# Reading a minibinder's interface with a Streptomyces immunity protein

The target was a contact-dependent growth inhibition system immunity protein from an unclassified Streptomyces, or possibly one domain of it.

Target sequence: MNDLELSLEQIEGAPWPAPSDDDTRLVRTAHALRREPIGALDAEGLRLLISQDIGLDMLVPRAVTLLREDPLAEGDHYPGDLLGAVLEVPVDFWTRHRDLAAEVEQIAASVPPEDLFTPLPERIALFRTAVNR

Starting binder sequence: MRRYKLSRTARRLMEKSPELRRLAEALMERLGEDEAFEALNFAAHVMEKKYPQEPEEEAYFNALRAVLEEAGRGELFEEVAEEVRR

In silico complex, binder last:
Amino acid sequence: MNDLELSLEQIEGAPWPAPSDDDTRLVRTAHALRREPIGALDAEGLRLLISQDIGLDMLVPRAVTLLREDPLAEGDHYPGDLLGAVLEVPVDFWTRHRDLAAEVEQIAASVPPEDLFTPLPERIALFRTAVNR
Amino acid sequence: MRRYKLSRTARRLMEKSPELRRLAEALMERLGEDEAFEALNFAAHVMEKKYPQEPEEEAYFNALRAVLEEAGRGELFEEVAEEVRR
């Protein structure tokens, strides 16, 4: 997979303008992560970019790989926040990637209810409704 | 386990802001650690999603208020926040 050695910036071929001193921590971090090799992104890097709808075609499969091994993989916010970000991906993406949607459902179903952090039960329910149309 | 540990973002903010740390400690005393940690951790997510343009300490405070209001703890939050300001 040669793409794992490339960054999103390299794959998309469209450098973003350099962030200014006035940009928030979120914006500056997103710019930096777009320059990292995709294979080097950890749960927090994936969570942040996916939550901002950045690079979904490349990053959602990566996130699913991590979530298969740890459904509650945690970035910087709460246990399972990577899964939470994936569950909120626009339904348009799931329509184009029904096999990934099925994997996310299996991952979500694998977590005992007592292990789900507060936003996840509702997000799982909303995801199921959205993809079962 | 994970329900008893503050996330990296929550810990960083409490180390940076004595006011937020005192607020968090008071919430833990009034709500118990499990409910308080859940709110404190989720506020980091809400801060990023709803208040991305605000200064981080203010954004987290507003996010925590919103989280606790949704949980039916709005009056408690305001009471504790007022106490901490003294």
């Amino acid at each position: 997979m040669n793409d794992l050695e490339l960054s999103l910036e390299q794959i998309e071929g469209a450098p973003w303008p350099a962030p200014s001193d006035d940009d928030t921590r979120l914006v500056r971090t997103a710019h930096a992560l777009r320059r990292e090799p995709i294979g080097a992104l950890d749960a927090e890097g994936l969570r942040l970019l996916i939550s901002q709808d950045i690079g979904l075609d490349m990053l959602v499969p990566r996130a699913v790989t991590l979530l298969r091994e740890d459904p509650l993989a945690e970035g910087d916010h709460y246990p399972g926040d990577l899964l939470g970000a994936v569950l909120e991906v626009p339904v348009d993406f799931w329509t184009r990637h029904r096999d990934l949607a099925a994997e996310v459902e299996q991952i979500a179903a694998s977590v005992p209810p007592e292990d789900l952090f507060t936003p996840l039960p509702e997000r799982i329910a909303l995801f199921r409704t959205a993809v079962n149309r | 386990m994970r329900r008893y540990k503050l996330s990296r973002t929550a810990r960083r903010l409490m180390e940076k802001s004595p006011e937020l740390r005192r607020l968090a400690e008071a919430l833990m005393e009034r709500l118990g650690e499990d409910e308080a940690f859940e709110a404190l951790n989720f506020a980091a997510h809400v801060m990023e999603k709803k208040y991305p343009q605000e200064p981080e300490e203010e954004a987290y405070f507003n996010a925590l208020r919103a989280v606790l209001e949704e949980a039916g703890r709005g009056e408690l939050f305001e009471e504790v926040a007022e106490e901490v300001r003294r």

All structures and binding effects described here were predicted by computation, and none was measured in a laboratory.

## Binder helix 3 and outlying positions

The first candidate changed F to V at binder position 42 and was expected to hurt binding relative to the parent, meaning the best design so far. F42, in helix 3, had rested against target Y78 and P119. With valine, the binder could not be placed reliably, perhaps because the short side chain did not reach those rings.

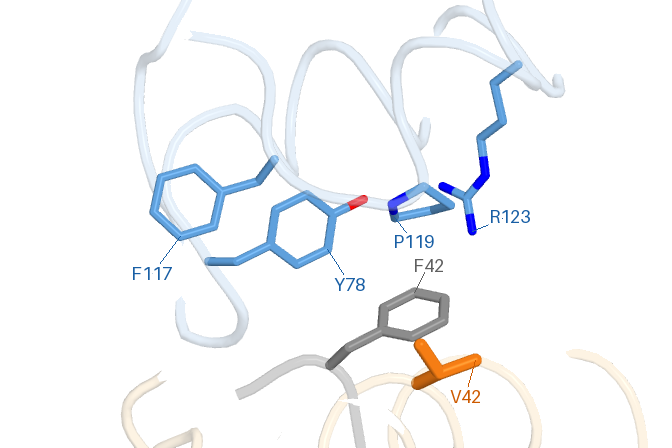
F to V at position 42, with the old side chain gray, the new one orange, and target Y78, F117, P119 and R123 blue. The close-ups each come from a single predicted structure, whose polar contacts are dashed; the text follows the consensus of the predictions, so the two can differ.

Changing N to Y at position 41 along with Q to S at position 53 was expected to hurt. Binder N41 had only grazed target H77 and Y78, and Q53 had brushed target T24. The candidate had no dependable bound structure, and such faint contacts did not explain why.

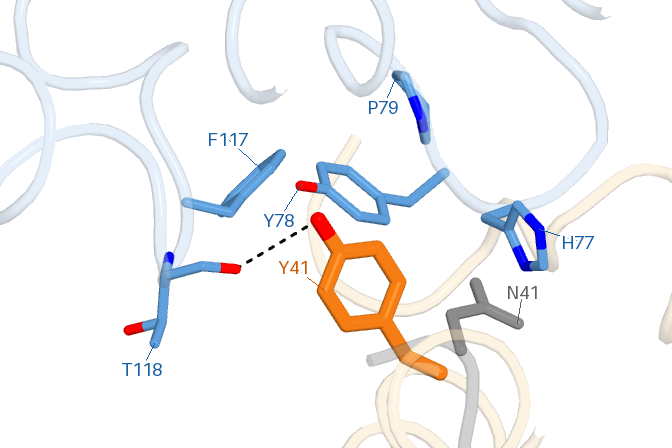
N to Y at position 41, among target H77, Y78, P79, F117 and T118.

The next candidate combined R to I at position 2 with E to T at position 56, and was expected to hurt badly. Binder R2 had lacked a steady partner, whereas E56 in helix 4 had formed a salt bridge with target R25. Losing that charge pair may explain why the binder's placement became uncertain, although neither change was tried alone.

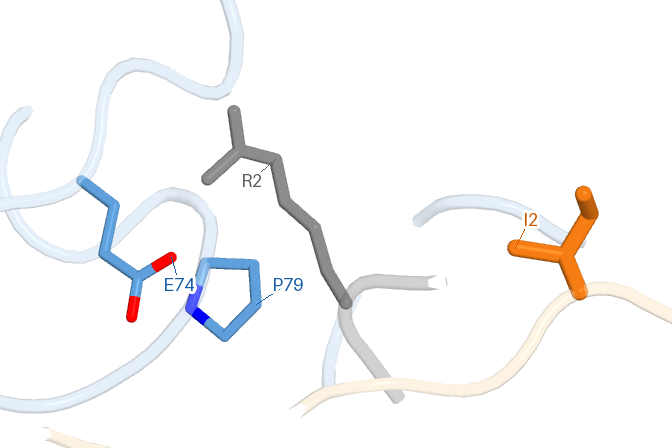
R to I at position 2, laid onto the parent's pose, with target E74 and P79.

Together, F to Y at position 42 and A to G at position 44 were expected to help. Binder Y42 kept its predecessor's contact with target P119 but lay against F117 instead of Y78. Binder A44 had packed against target H77, which glycine hardly reached. Removing the methyl group may have let the helix settle differently, but the added hydroxyl could also have been responsible. This candidate became the parent.

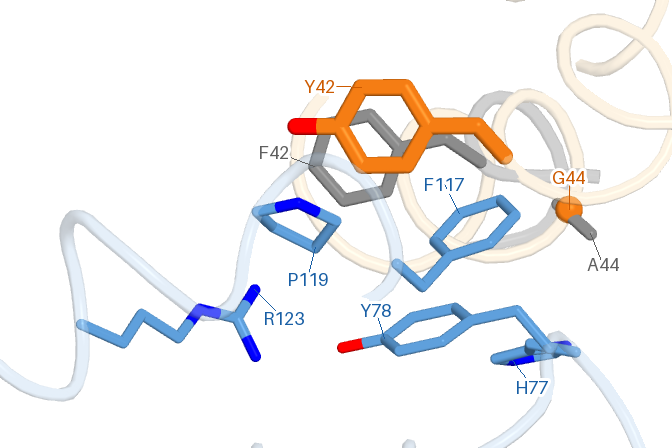
F to Y at position 42 and A to G at position 44, with target H77, Y78, F117 and P119.

P to D at position 52, paired with E to V at position 56, was expected to hurt severely. In this parent, binder P52 only skimmed target T24, and E56 scarcely met target R25, so direct contacts said little about why no convincing complex emerged. Proline may have held its loop in shape, or the charge at position 56 may have mattered even at a distance.

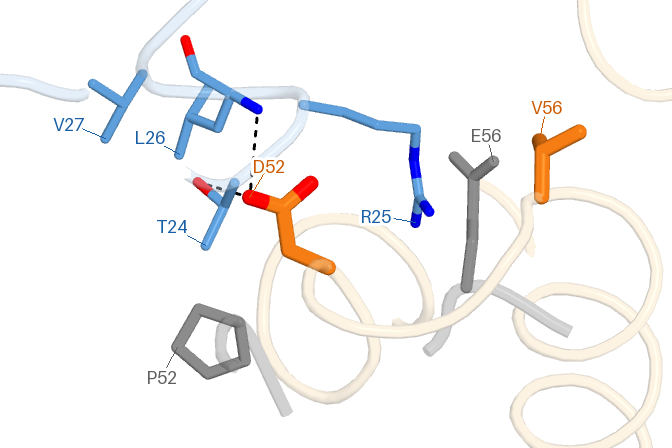
P to D at position 52 and E to V at position 56, near target T24, R25, L26 and V27.

## The binder's N-terminal loop and the face of helix 3

A single change, K to H at position 5, was expected to help. The lysine in this binder loop had made no lasting contact, while histidine formed a hydrogen bond with target E74. Its shorter, stiffer side chain plausibly held a donor toward the carboxylate better than flexible lysine did. H5 was carried forward.

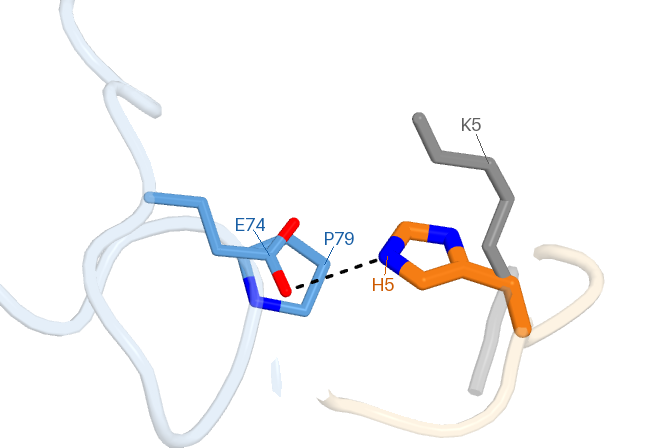
K to H at position 5, beside target E74 and P79.

With S to L at position 7 and Y to L at position 42, the next candidate was expected to hurt binding greatly. Binder S7 had hydrogen-bonded to the backbone of target D76 and nestled against H77, while Y42 had covered target P119. Leucine offered neither a small polar group nor a flat ring, and either loss could explain the lack of a clear binding mode.

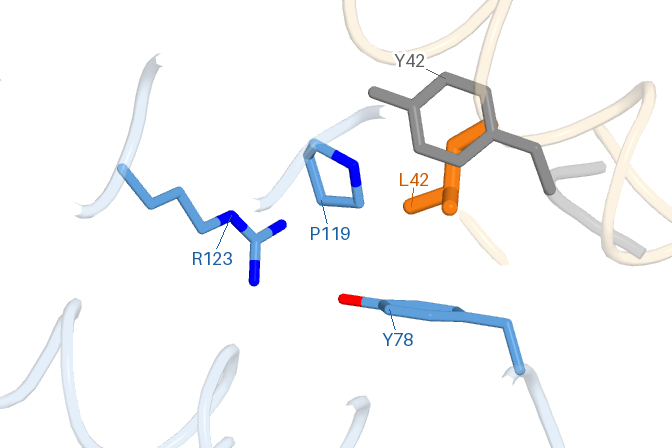
Y to L at position 42, with target Y78, P119 and R123.

On its own, N to F at position 41 was expected to hurt sharply. Binder N41 had only light contact with target H77 and F117, yet phenylalanine left the complex poorly defined. A bare hydrophobic ring apparently did not suit this spot, despite the aromatic residues nearby.

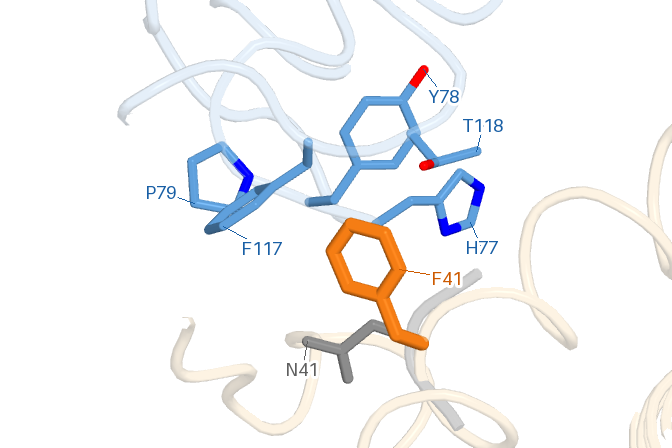
N to F at position 41, among target H77, Y78, P79, F117 and T118.

Changing E to M at position 48 was expected to hurt a great deal. Binder E48 had leaned on target L26, formed a salt bridge with R47, and hydrogen-bonded to S51 and H77. Methionine had similar reach but no carboxylate, and the loss of that polar network probably explained why no trustworthy arrangement was found.

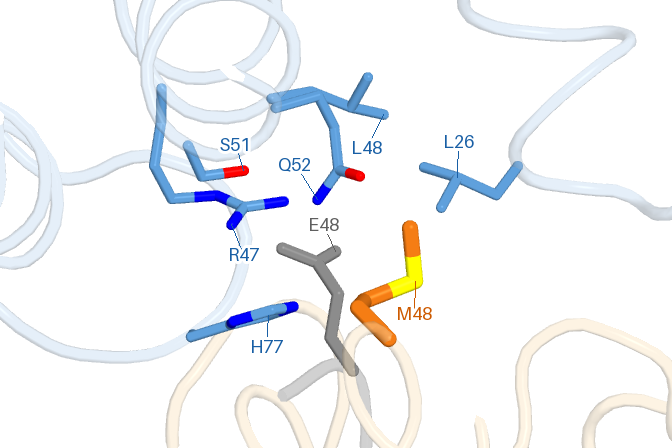
E to M at position 48, facing target L26, R47, S51 and H77.

N to Y at position 41, this time alone, was expected to help. Where asparagine had merely brushed target H77 and F117, tyrosine packed against Y78, P79 and F117. Elsewhere, binder R2 and E38 gained hydrogen bonds to the backbones of target E114 and T118, respectively, and binder H5 settled against target E74. Binder K49 was no longer near the like charge of target R123, although binder S7 lost its bond to target D76 and binder H45 its packing on target H77.

The contrast with phenylalanine in the same parent suggested that the hydroxyl mattered, perhaps by making the ring tip more compatible with water, though no hydrogen bond from it to the target appeared. Tyrosine's earlier poor showing could have reflected the accompanying change at position 53 or the different parent. Y41 was kept.

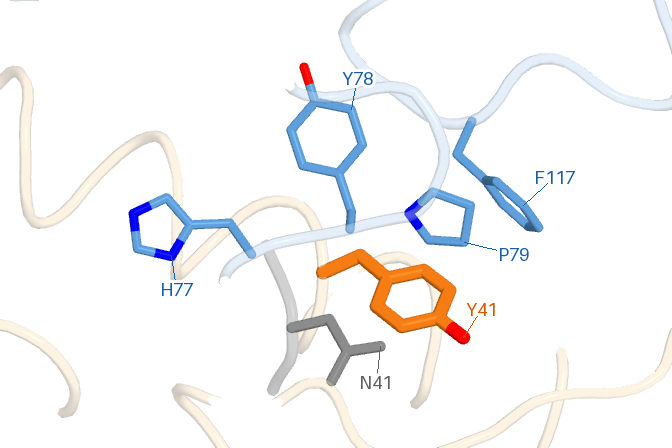
N to Y at position 41, with target H77, Y78, P79 and F117.

Next came H to N at position 5, which was expected to hurt markedly. Binder H5 had both hydrogen-bonded to target E74 and pressed against it, and with asparagine the binder had no well-defined position. Since asparagine can also donate a hydrogen bond, the ring's reach and shape seemed to count.

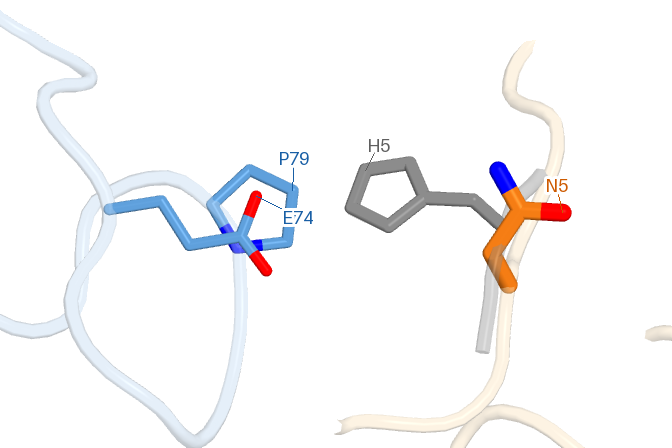
H to N at position 5, beside target E74 and P79.

## In and around binder helices 3 and 4

A to K at position 66 was expected to make little difference. Neither residue at this helix 4 site engaged the target steadily. Binder R8 picked up a hydrogen bond to the backbone of target G75 without evident benefit, and the parent stayed as it was.

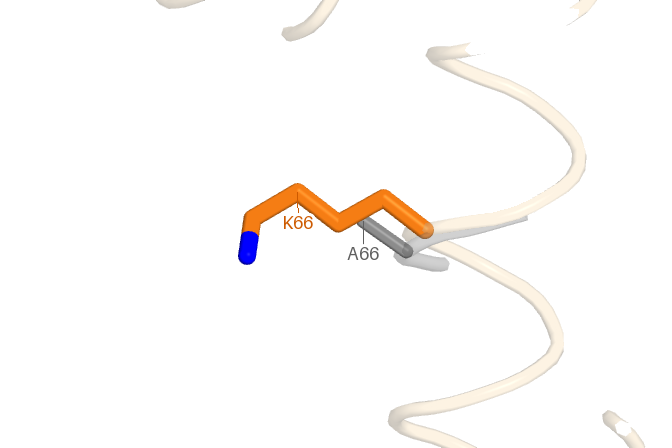
A to K at position 66, with no target residue close enough to draw.

The combination of E to R at position 38 and Y to D at position 41 was expected to hurt. Binder E38 had packed against target F117 and hydrogen-bonded to the side chain and backbone of T118, whereas arginine only grazed T118. Binder D41 gave up tyrosine's packing for faint contact with target H77 and Y78.

Binder S7 and H45 regained earlier contacts, but binder R2 lost its bond to target E114, and binder T9 and E48 lost theirs to target H77. Uncovering the target's cluster of rings was a likely cost, though the two changes could not be separated.

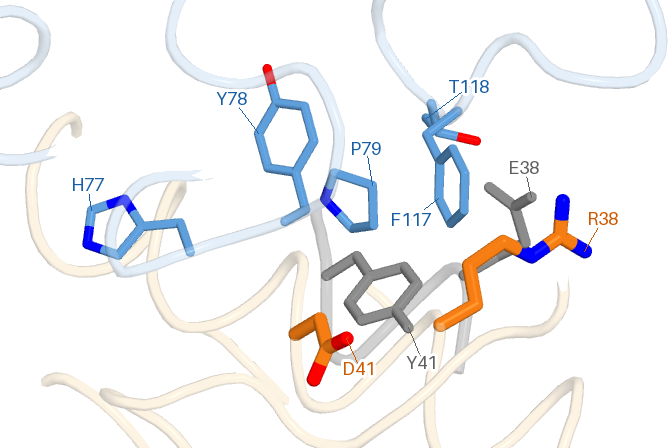
Y to D at position 41 and E to R at position 38, with target H77, Y78, P79, F117 and T118.

F to I at position 37 and E to L at position 54 were jointly expected to help. Neither binder position had a steady target contact before or after, and binder E38 actually lost its hydrogen bonds to target T118. The contacts therefore did not explain the gain, which might have arisen within the binder's own fold. Both changes passed into the parent.

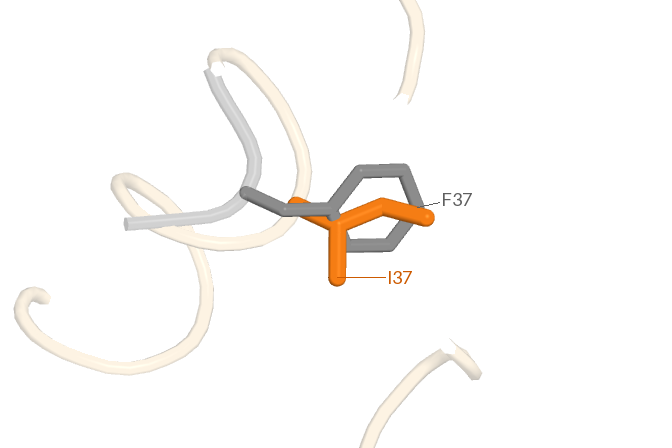
F to I at position 37, with no target residue near enough to show.

## The binder's N-terminal region and charged contacts

Changing R to H at position 8 was expected to hurt severely. Binder R8, in helix 1, had held target D76 through a salt bridge, packing and a hydrogen bond between their backbones. Histidine, shorter and mostly uncharged, probably could not keep the salt bridge, and the candidate yielded no credible complex.

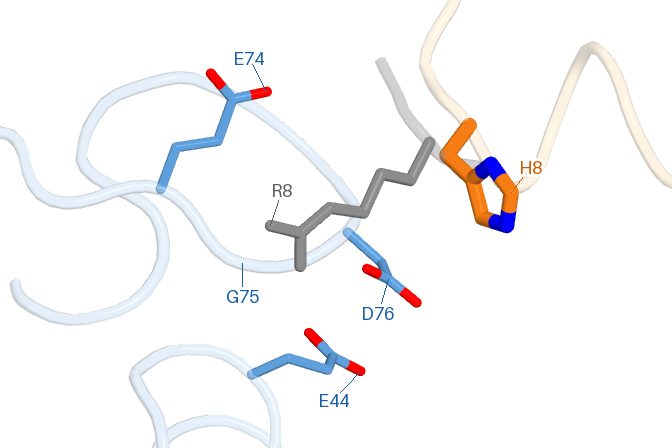
R to H at position 8, near target E44, E74, G75 and D76.

R to K at position 2 was expected neither to help nor to hurt. Arginine had hydrogen-bonded to the backbone of target E114, while lysine bonded to that of L116 and lay along E114, D115 and F117. Binder E48 also gained packing against target H77. The added contacts brought no clear predicted advantage, so R2 stayed.

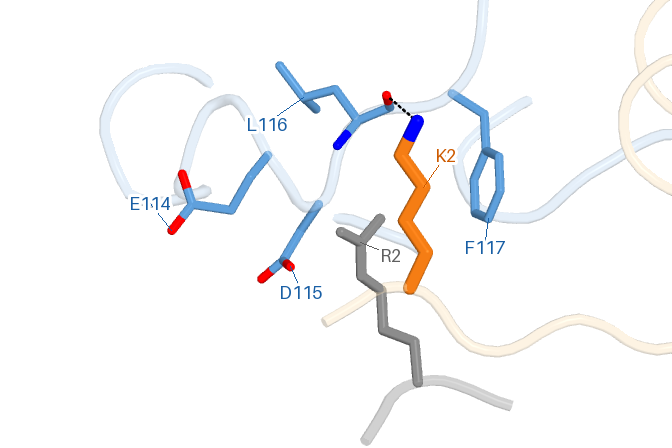
R to K at position 2, alongside target E114, D115, L116 and F117.

A candidate with Y to M at position 4 and E to D at position 56 was expected to leave binding much the same. Binder M4 rested on target F117 as tyrosine had, and binder D56 kept the salt bridge to target R25 while also packing against it. Binder E48 again gained packing with target H77. Both replacements seemed to preserve the useful chemistry, but neither was adopted.

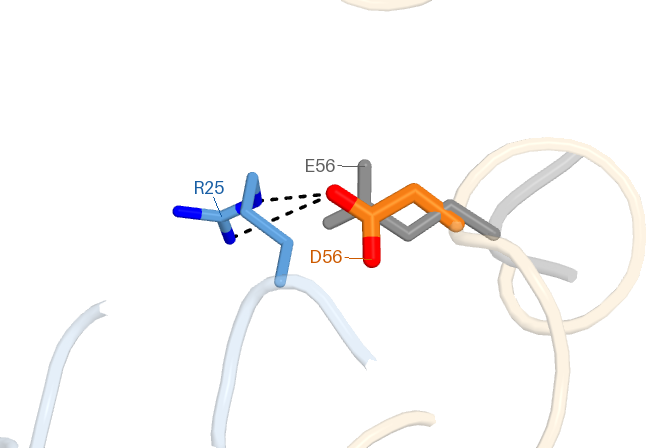
E to D at position 56, next to target R25.

Pairing R to N at position 8 with Y to W at position 42 was expected to hurt greatly. Asparagine removed the charge that had met target D76, and tryptophan added bulk where binder Y42 had fitted against target T118 and P119. No reliable bound arrangement resulted. Given the histidine result at position 8, losing arginine may have been enough, so tryptophan's own effect remained unknown.

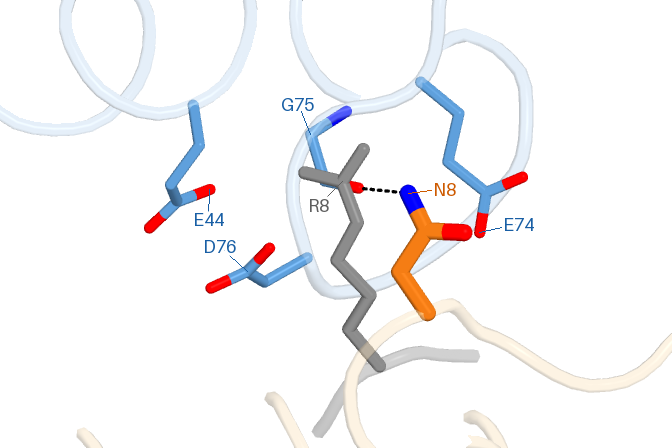
R to N at position 8, near target E44, E74, G75 and D76.

## The interface as a whole

The best design was the parent that arose from the changes at positions 37 and 54. It carried H5, I37, Y41, Y42, G44 and L54, which together were expected to help greatly relative to the start, and its interface was modelled with confidence.

Final binder sequence: MRRYHLSRTARRLMEKSPELRRLAEALMERLGEDEAIEALYYAGHVMEKKYPQLPEEEAYFNALRAVLEEAGRGELFEEVAEEVRR

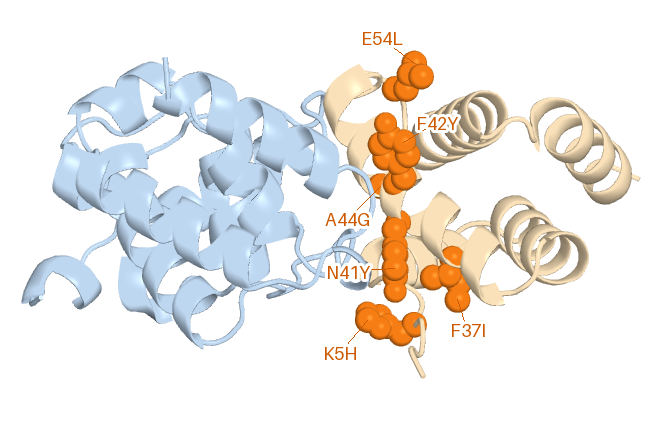
The final complex, with the target pale blue, the binder pale orange, and side chains that differ from the start as orange spheres.

The predictions favored a binder that met the target's E74 to H77 loop with well-matched polar groups: histidine at position 5 for target E74, arginine at 8 for target D76, and small hydroxyl-bearing residues at 7 and 9 beside target H77. They also favored glutamate at 48 for target R47 and H77, and apparently either acidic residue at 56 for target R25. Binder K49 paired with target E88, although it, like T9, was never varied.

On helix 3, the favored design set tyrosine at 41 against target Y78, P79 and F117, with tyrosine at 42 and histidine at 45 against target P119. Binder positions 2, 4 and 66 tolerated some variation. The single changes to avoid were asparagine at 5, histidine at 8, phenylalanine at 41, valine at 42 and methionine at 48. Paired changes argued less firmly against bulk at 7, an acid at 41 and loss of the negative charge at 56.